# Mutating a nanobody against a manganese transport regulator

The target was the manganese transport regulator from unclassified Candidatus Eisenbacteria.

Target sequence: MPKLSRSKQDYLKALYALGPEGEAVVTSRLALRLAVSPPSVTHMLGQLAAQRLVTHAPRAGARLTAKGRREAVEMVRRHRILETFLVRVLGFDWSEVHDDAEILEHHISDRVLEAIDRLMGHPAEDPHGHPIPDRRGRVRRRDLEPLSSLRRGARATVREIRDADGPRMARWKQTGLVPGAQVRVREVRALDDVFEIEVGGKRVVTGSEGLEGLMVESAKGGPRGQ

Starting nanobody, numbered sequentially along the chain: QVQLQESGGGLVQPGGSLRLSCAASGDISSILLMGWYRQAPGHQRELVAVKTDGEPPYYTESVKGRFTISRDNARKMVYLQMNSLKPEDTAVYYCNALVYLSSGPDGPVGVYWGQGTQVTVSS

The predicted pose of the binder on its target:
Amino acid sequence: MPKLSRSKQDYLKALYALGPEGEAVVTSRLALRLAVSPPSVTHMLGQLAAQRLVTHAPRAGARLTAKGRREAVEMVRRHRILETFLVRVLGFDWSEVHDDAEILEHHISDRVLEAIDRLMGHPAEDPHGHPIPDRRGRVRRRDLEPLSSLRRGARATVREIRDADGPRMARWKQTGLVPGAQVRVREVRALDDVFEIEVGGKRVVTGSEGLEGLMVESAKGGPRGQ
Amino acid sequence: QVQLQESGGGLVQPGGSLRLSCAASGDISSILLMGWYRQAPGHQRELVAVKTDGEPPYYTESVKGRFTISRDNARKMVYLQMNSLKPEDTAVYYCNALVYLSSGPDGPVGVYWGQGTQVTVSS
């Protein structure tokens, strides 16, 4: 297979991120995610459809084909392995590794990547809590919800960080709101946009914006709505 | 036991040159990746250059055209030739290597850092 262009790779990864279950992704969401114009999205989706990587209809959005999903998942796997290597082995800050991992993807062979994966013991999650697809493209799934959706008294474990900027991630590391952390919602003052969260014996008082991107798994003993 | 030892750091005037060397010693079957990283005071560590077998080297944008990474696989050495040095290049430079510790495609892999070498560029 010819190597896909970086732009095509970005589209496939975005489609996977926005529709991980194979959902159709509307072009406006894809345009926003990729910071490109809607005509550019439509043009690229036409190219990807011609390569049988997506199916696309103007009013139904775009879906990855099975072939497109395999390509996207492999790119995600490479990226997440390299982010994990940079943080857990090389000691880089988790808030700053994305760009380095994107660059290294182009300068590390499959042989080296597999050696890195083996060195780390085939990690199941990256430093941001995202599942690392296995060699067959299988991805572990959890029922996650935004931390900001929890009510007073709820207990949860932080599992993933989604769509957060570097400064926010650095703040979360400093306050202990990281993957694996046990949290308790002490207070929610919705009209004032105030959350009081207990983590690691500390109180964190913040608005909903300060929690945006923190995905949690609710504590056992009570099913949380899917 | 694998060790990495850097050398070649020092004080240099702007526009000058330095050549950093990194020697890998110990029971190493082969080197998968070697690279140079740097950390300036008050800054996070950053990737400077990386070289594997068979792939083009990577350079961070701020050093492209000025720095050259090279390897001597027989001697287990990596070098960083730094030309046209600027005050912004002042940092501790670290060598890092990913290696096979024994022969075979499924053999053990190790990652090692050097202790770092100071490069100071000042007028």

Nothing here was measured; every structure and every effect on binding was a computed prediction.

## CDR1 and CDR2 around the target's His107 and Val112

The first mutant, V50I/T52I, sharply decreased the nanobody's predicted affinity. In the starting design, CDR2's Val50 rested against target Leu104, and the nearby Thr52 grazed target His107. With both isoleucines in place, the complex could not be modelled reliably. Added bulk or the missing threonine hydroxyl may have been responsible, but there were no dependable contacts to inspect. The starting design remained the parent.

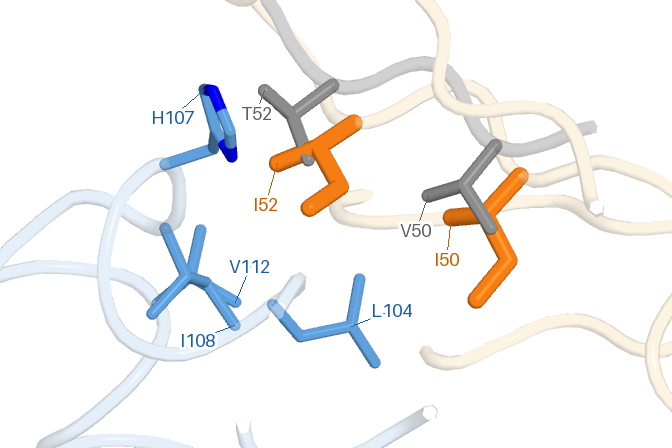
V50I and T52I beside target Leu104, His107, Ile108 and Val112, with old side chains in gray, new ones in orange and target residues in blue. Each close-up shows one of several predicted models, with close polar atoms joined by dashes; some don't hold up in repeat predictions, and the text doesn't count them.

After L33M/L101Y, predicted affinity stood above the parent's. In CDR1, Leu33 had leaned on target Val112, whereas the longer, more flexible methionine reached target Phe85, an aromatic partner well suited to its sulfur. Binder Thr52 also gained a hydrogen bond to the backbone of target His107. CDR3 position 101 made no lasting contact before or after, so the methionine was the likelier contributor, though neither mutation was tested alone. This mutant became the parent.

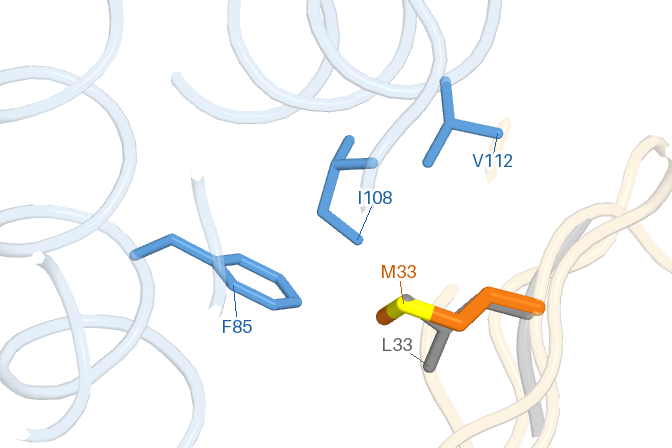
L33M with target Phe85, Ile108 and Val112.

Taken as a pair, T52V/P105G appeared to strongly disfavor binding in the prediction, and gave no trustworthy complex. Binder Thr52 had been touching target Val112 as well as bonding to the target backbone. Valine has nearly the same shape but cannot make that bond. CDR3's Pro105 had only brushed target Arg118, although a glycine there could have loosened the loop, so either mutation might have done the damage.

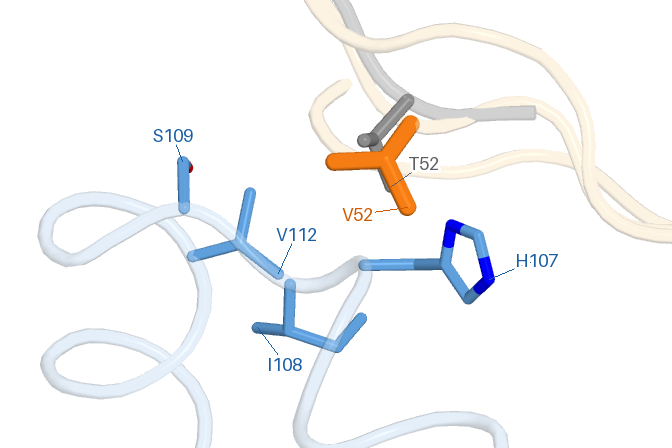
T52V with target His107, Ile108, Ser109 and Val112.

S30T/M33F was predicted to make the nanobody a much weaker binder than its parent. Position 30 in CDR1 skimmed target Arg111 as either serine or threonine. The binder's new Phe33 kept methionine's contact with target Phe85 and added target Ile108, but binder Glu55 lost a salt bridge to target Lys3. Perhaps the rigid ring fitted only by disturbing its neighbors; the extra hydrophobic contact was no guarantee of a better interface.

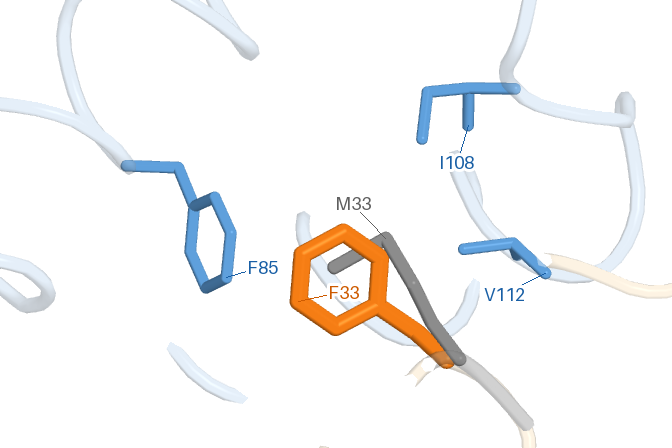
M33F with target Phe85, Ile108 and Val112.

L32Y/T52R probably impaired binding, and the computed loss was large. Binder Leu32 had lain at the fringe of target Arg111, Val112 and Ala115, while binder Thr52 had engaged target His107 and Val112. Neither replacement held a steady contact, and the nanobody docked differently. A long, charged arginine seemed a poor match for a spot so close to the target backbone, though the tyrosine may also have contributed.

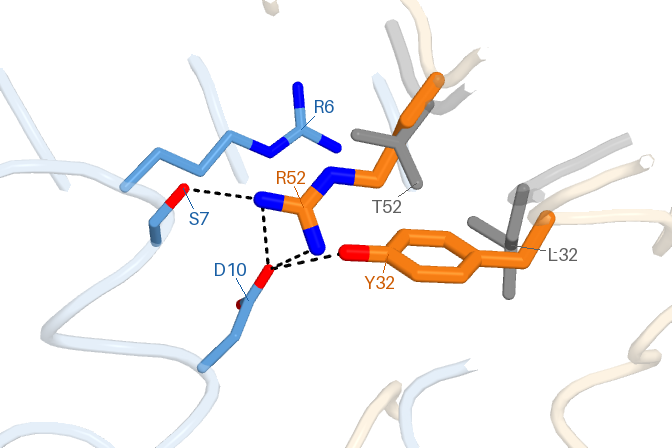
T52R and L32Y, with the parent overlaid on the mutant's pose and target Arg6, Ser7 and Asp10 drawn.

## CDR3 along the target's Arg111–Leu119 helix, and neighboring CDR2

The Y100H/V109W mutations greatly decreased predicted affinity. In CDR3, Tyr100 had hydrogen-bonded to target Arg118, and the shorter histidine found no stable partner. Binder Val109 had sat on target Leu119, whereas tryptophan lay against target Ala115 and Arg118. Binder Leu98 also came off target Ile116, suggesting that the loop no longer settled as well on the hydrophobic face of this helix.

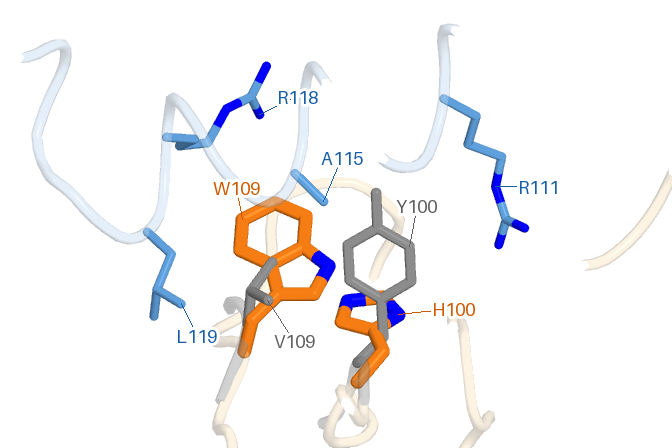
V109W and Y100H with target Arg111, Ala115, Arg118 and Leu119.

Computed affinity after E55I/Y100R fell far below the parent's. Binder Glu55 had paired with target Lys3 and rested on target His107 and Ser109, while binder Tyr100 had bonded to target Arg118. The mutant could not be placed with confidence. One plausible problem was repulsion, since the new arginine would have brought positive charge close to the target's Arg111 and Arg118.

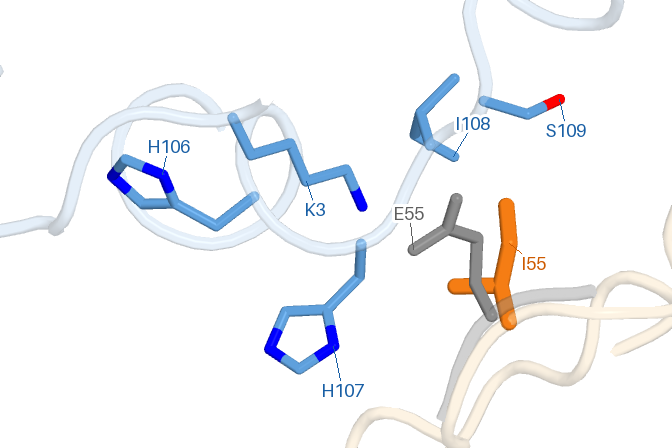
E55I, overlaid on the parent's pose, with target Lys3, His106, His107, Ile108 and Ser109.

Taken together, G104S/V111A appeared to favor binding in the model. CDR3 position 104 had no persistent contact either way. Binder Val111 had touched target Phe85 and Val89, and alanine kept only Phe85. Elsewhere, binder Leu32 gained contact with target Val112, binder Thr52 reached target Ile108, and framework Gln44 formed a hydrogen bond to target Glu96.

In exchange, framework Tyr37 and Leu47 left target Leu90 and Leu104, respectively, and binder Tyr100 traded its bond to target Arg118 for one to target Arg111. The smaller alanine may have let the nanobody reseat, although an effect of the serine on the loop could not be excluded. Both mutations were carried forward.

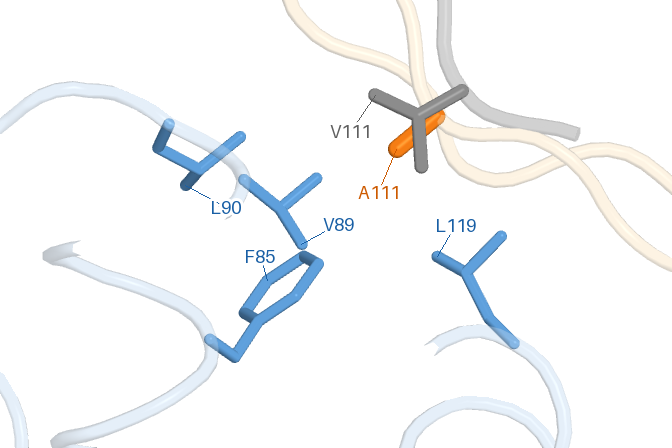
V111A with target Phe85, Val89, Leu90 and Leu119.

T52I/Y100W was expected to leave the nanobody far less potent at binding than this new parent. Binder Ile52 still touched target Ile108 and Val112, and binder Trp100 still lay against target Arg111, but the hydrogen bonds to the target's His107 backbone and Arg111 were gone. Binder Met33 and Val50 lost target Val112 and Leu104, respectively, and framework Gln44 lost its bond to target Glu96. New framework contacts with target Leu90, Phe92 and Asp93 apparently could not compensate.

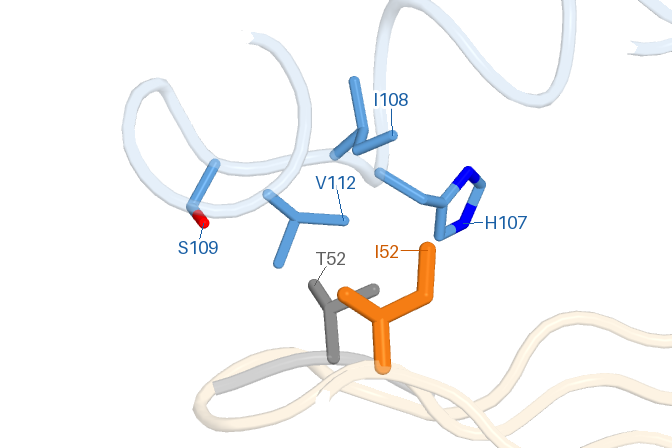
T52I with target His107, Ile108, Ser109 and Val112.

L98M/V109Y probably impaired binding severely, judging by the prediction. In the parent's CDR3, Leu98 had covered target Ile116, and Val109 had fitted against target Ala115 and Leu119. No reliable arrangement emerged for the mutant, so contacts could not explain the loss. As with the earlier tryptophan, an aromatic ring at binder position 109 may have been too large, but both came with a second mutation.

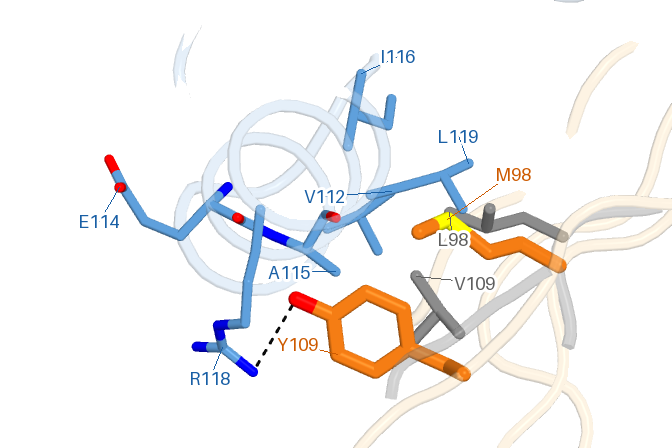
V109Y and L98M with target Val112, Glu114, Ala115, Ile116, Arg118 and Leu119.

## Loop contacts with the target's Ile103, Arg111 and Arg118

The Y58H/D106T mutations decreased modelled affinity. CDR2's Tyr58 had spanned target Ile103 and His107, while the smaller histidine reached only Ile103. CDR3's Asp106 had made a backbone hydrogen bond to target Arg118, which threonine merely grazed. Each site gave up an interaction, and both could have shared in the decline.

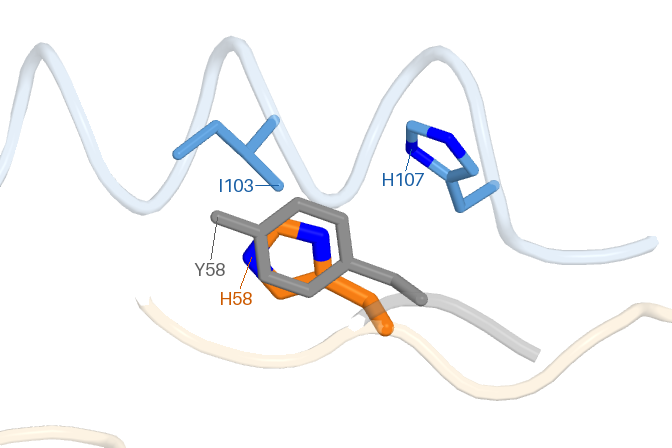
Y58H with target Ile103 and His107.

After D53N/G107L, predicted affinity stood far below that of the parent. CDR2's Asp53 had formed a salt bridge with target Arg111, but the neutral asparagine made only glancing contact with it and target Ser109. Binder Thr52 lost its bond to the target backbone and binder Glu55 left target His107 and Ile108, although framework Leu47 regained target Leu104. CDR3 position 107 kept its backbone bond to target Arg118 as leucine, which pointed to the lost charge as the likelier cause.

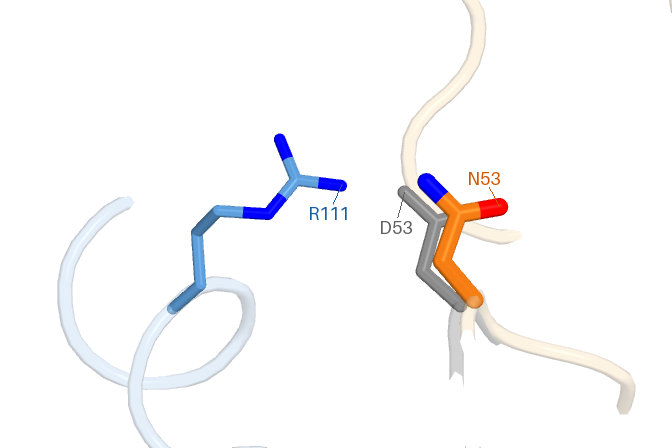
D53N with target Arg111.

In combination, P57L/V109A appeared to disfavor binding heavily in the calculation, which yielded no convincing docking. Binder Pro57 had scarcely met target His107, but its ring may have helped shape CDR2. Alanine at binder position 109 would have offered less surface to target Ala115 and Leu119 than valine had. Without a dependable structure, both ideas remained conjecture.

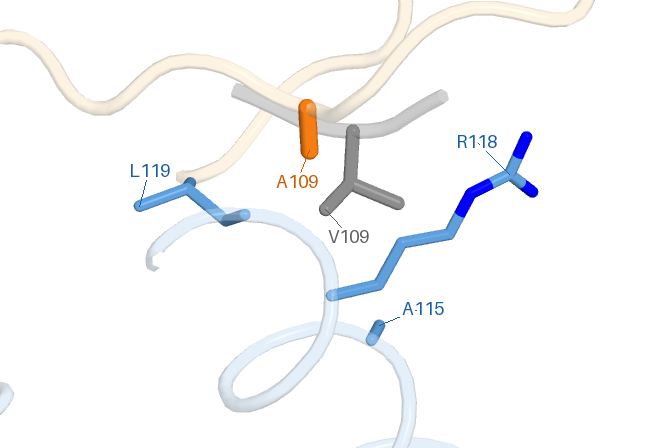
V109A with target Ala115, Arg118 and Leu119.

## The target's His107–Val112 stretch

L32Q/Y100E was predicted to render the nanobody much less potent at binding. Binder Leu32 had rested on target Val112, and binder Tyr100 had lain along target Arg111 and hydrogen-bonded to it. The mutant's placement was too uncertain to read contacts from. Glutamine would have put a polar group against a hydrophobic patch, while glutamate exchanged an aromatic surface for a charge, and this mutant could not separate the two effects.

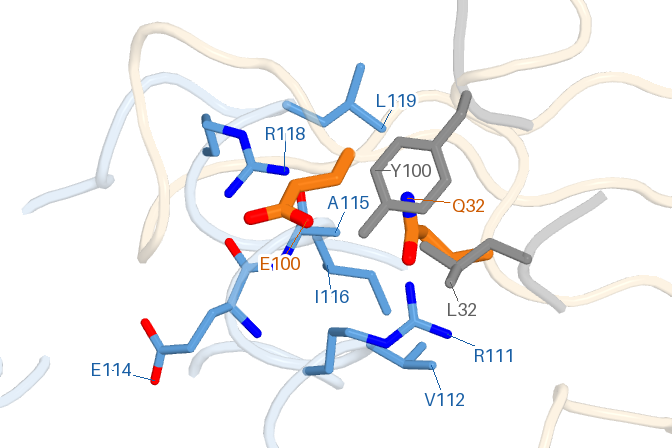
L32Q and Y100E, overlaid on the parent's pose, with target residues including Arg111, Val112, Ala115 and Arg118.

T52F/Y58T probably impaired binding, by a wide computed margin. Binder Phe52 kept target Ile108 and Val112 and added target Leu104, but forfeited the bond to the target's His107 backbone. Binder Thr58 retained target His107 and lost target Ile103. Binder Met33 also left target Phe85 and Val112, perhaps crowded by the new ring, and framework Gln44 lost its bond to target Glu96. Framework Tyr37 returned to target Leu90 and binder Asp106 gained a salt bridge to target Arg118, evidently too little to make up the difference.

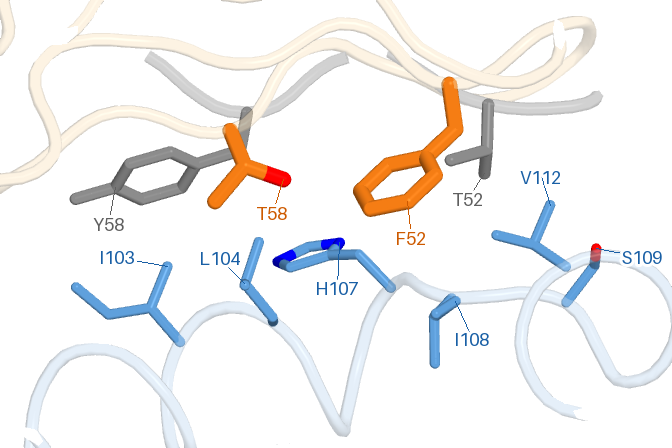
T52F and Y58T with target Ile103, Leu104, His107, Ile108, Ser109 and Val112.

The E55M/Y100E mutations increased the nanobody's predicted affinity. Binder Met55 kept glutamate's contacts with target His107 and Ile108 and extended to target Ser109. Binder Glu100 replaced tyrosine's hydrogen bond to target Arg111 with a salt bridge, while binder Leu32 slipped off target Val112. The pair seemed to put a flexible nonpolar chain where packing was available and an acid beside a positive charge. It also suggested that L32Q/Y100E had suffered from the glutamine, or that Glu100 needed Met55 alongside it. This mutant became the parent.

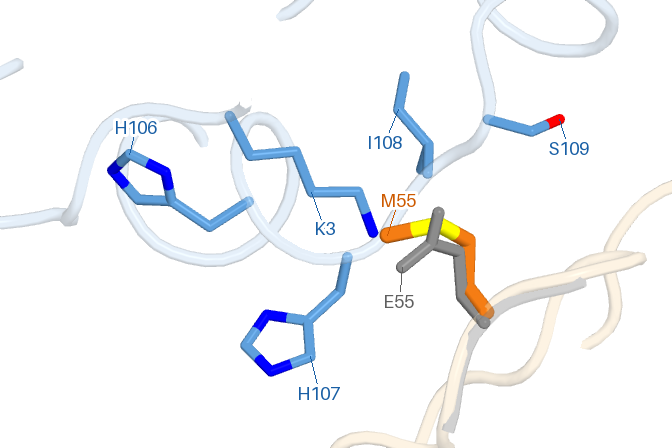
E55M with target Lys3, His106, His107, Ile108 and Ser109.

Modelled affinity after P56L/E100V stood below the parent's. CDR2 position 56 only skimmed target His107 as either residue, while valine at binder position 100 gave up the salt bridge to target Arg111 and found no steady substitute. Framework Arg45 and Trp113 lost target Phe92, although framework Tyr37 regained target Leu90. The result was consistent with a useful charge pair, though losing the proline may have mattered too.

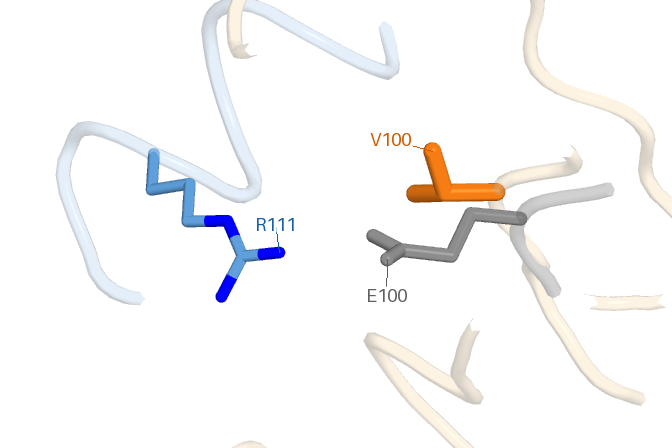
E100V with target Arg111.

## The whole interface

The best design was the E55M/Y100E mutant, which carried L33M/E55M/Y100E/L101Y/G104S/V111A relative to the start. It was predicted to bind far better than the starting nanobody, with moderate confidence in the modelled interface.

Final sequence: QVQLQESGGGLVQPGGSLRLSCAASGDISSILMMGWYRQAPGHQRELVAVKTDGMPPYYTESVKGRFTISRDNARKMVYLQMNSLKPEDTAVYYCNALVEYSSSPDGPVGAYWGQGTQVTVSS

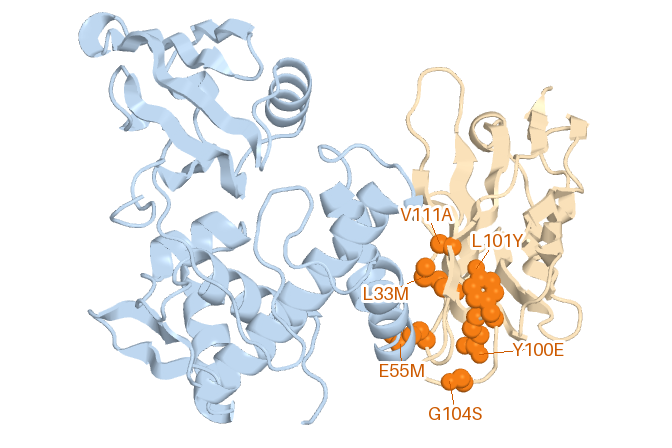
The final complex, with the target in pale blue, the nanobody in pale orange and side chains that differ from the start as orange spheres.

Because mutations came in pairs, the preferences at single positions were inferences. Over the target's hydrophobic surface, the predictions favored small or flexible nonpolar side chains in the loops. Naming the binder residue first, these were Met33 on Phe85 and Val112, Val50 on Leu104, Met55 along His107 to Ser109, Leu98 on Ile116, Val109 on Ala115 and Leu119, and Ala111 on Phe85. Aromatic rings had their place at binder Tyr58, across target Ile103 and His107, and in the framework, where Tyr37 and Trp113 together covered target Leu90 and Phe92.

Among polar contacts, the predictions favored a threonine at binder position 52 bonded to the target's His107 backbone, acidic residues at binder positions 53 and 100 near target Arg111, and backbone bonds from binder Asp106 and Gly107 to target Arg118. They disfavored every mutant that replaced the binder's Thr52, Leu32 or Val109, or removed one of its loop prolines. Also best avoided, on thinner predicted evidence, were a phenylalanine at binder position 33, a smaller residue at 58, a neutral one at 53 and a positive charge at 100.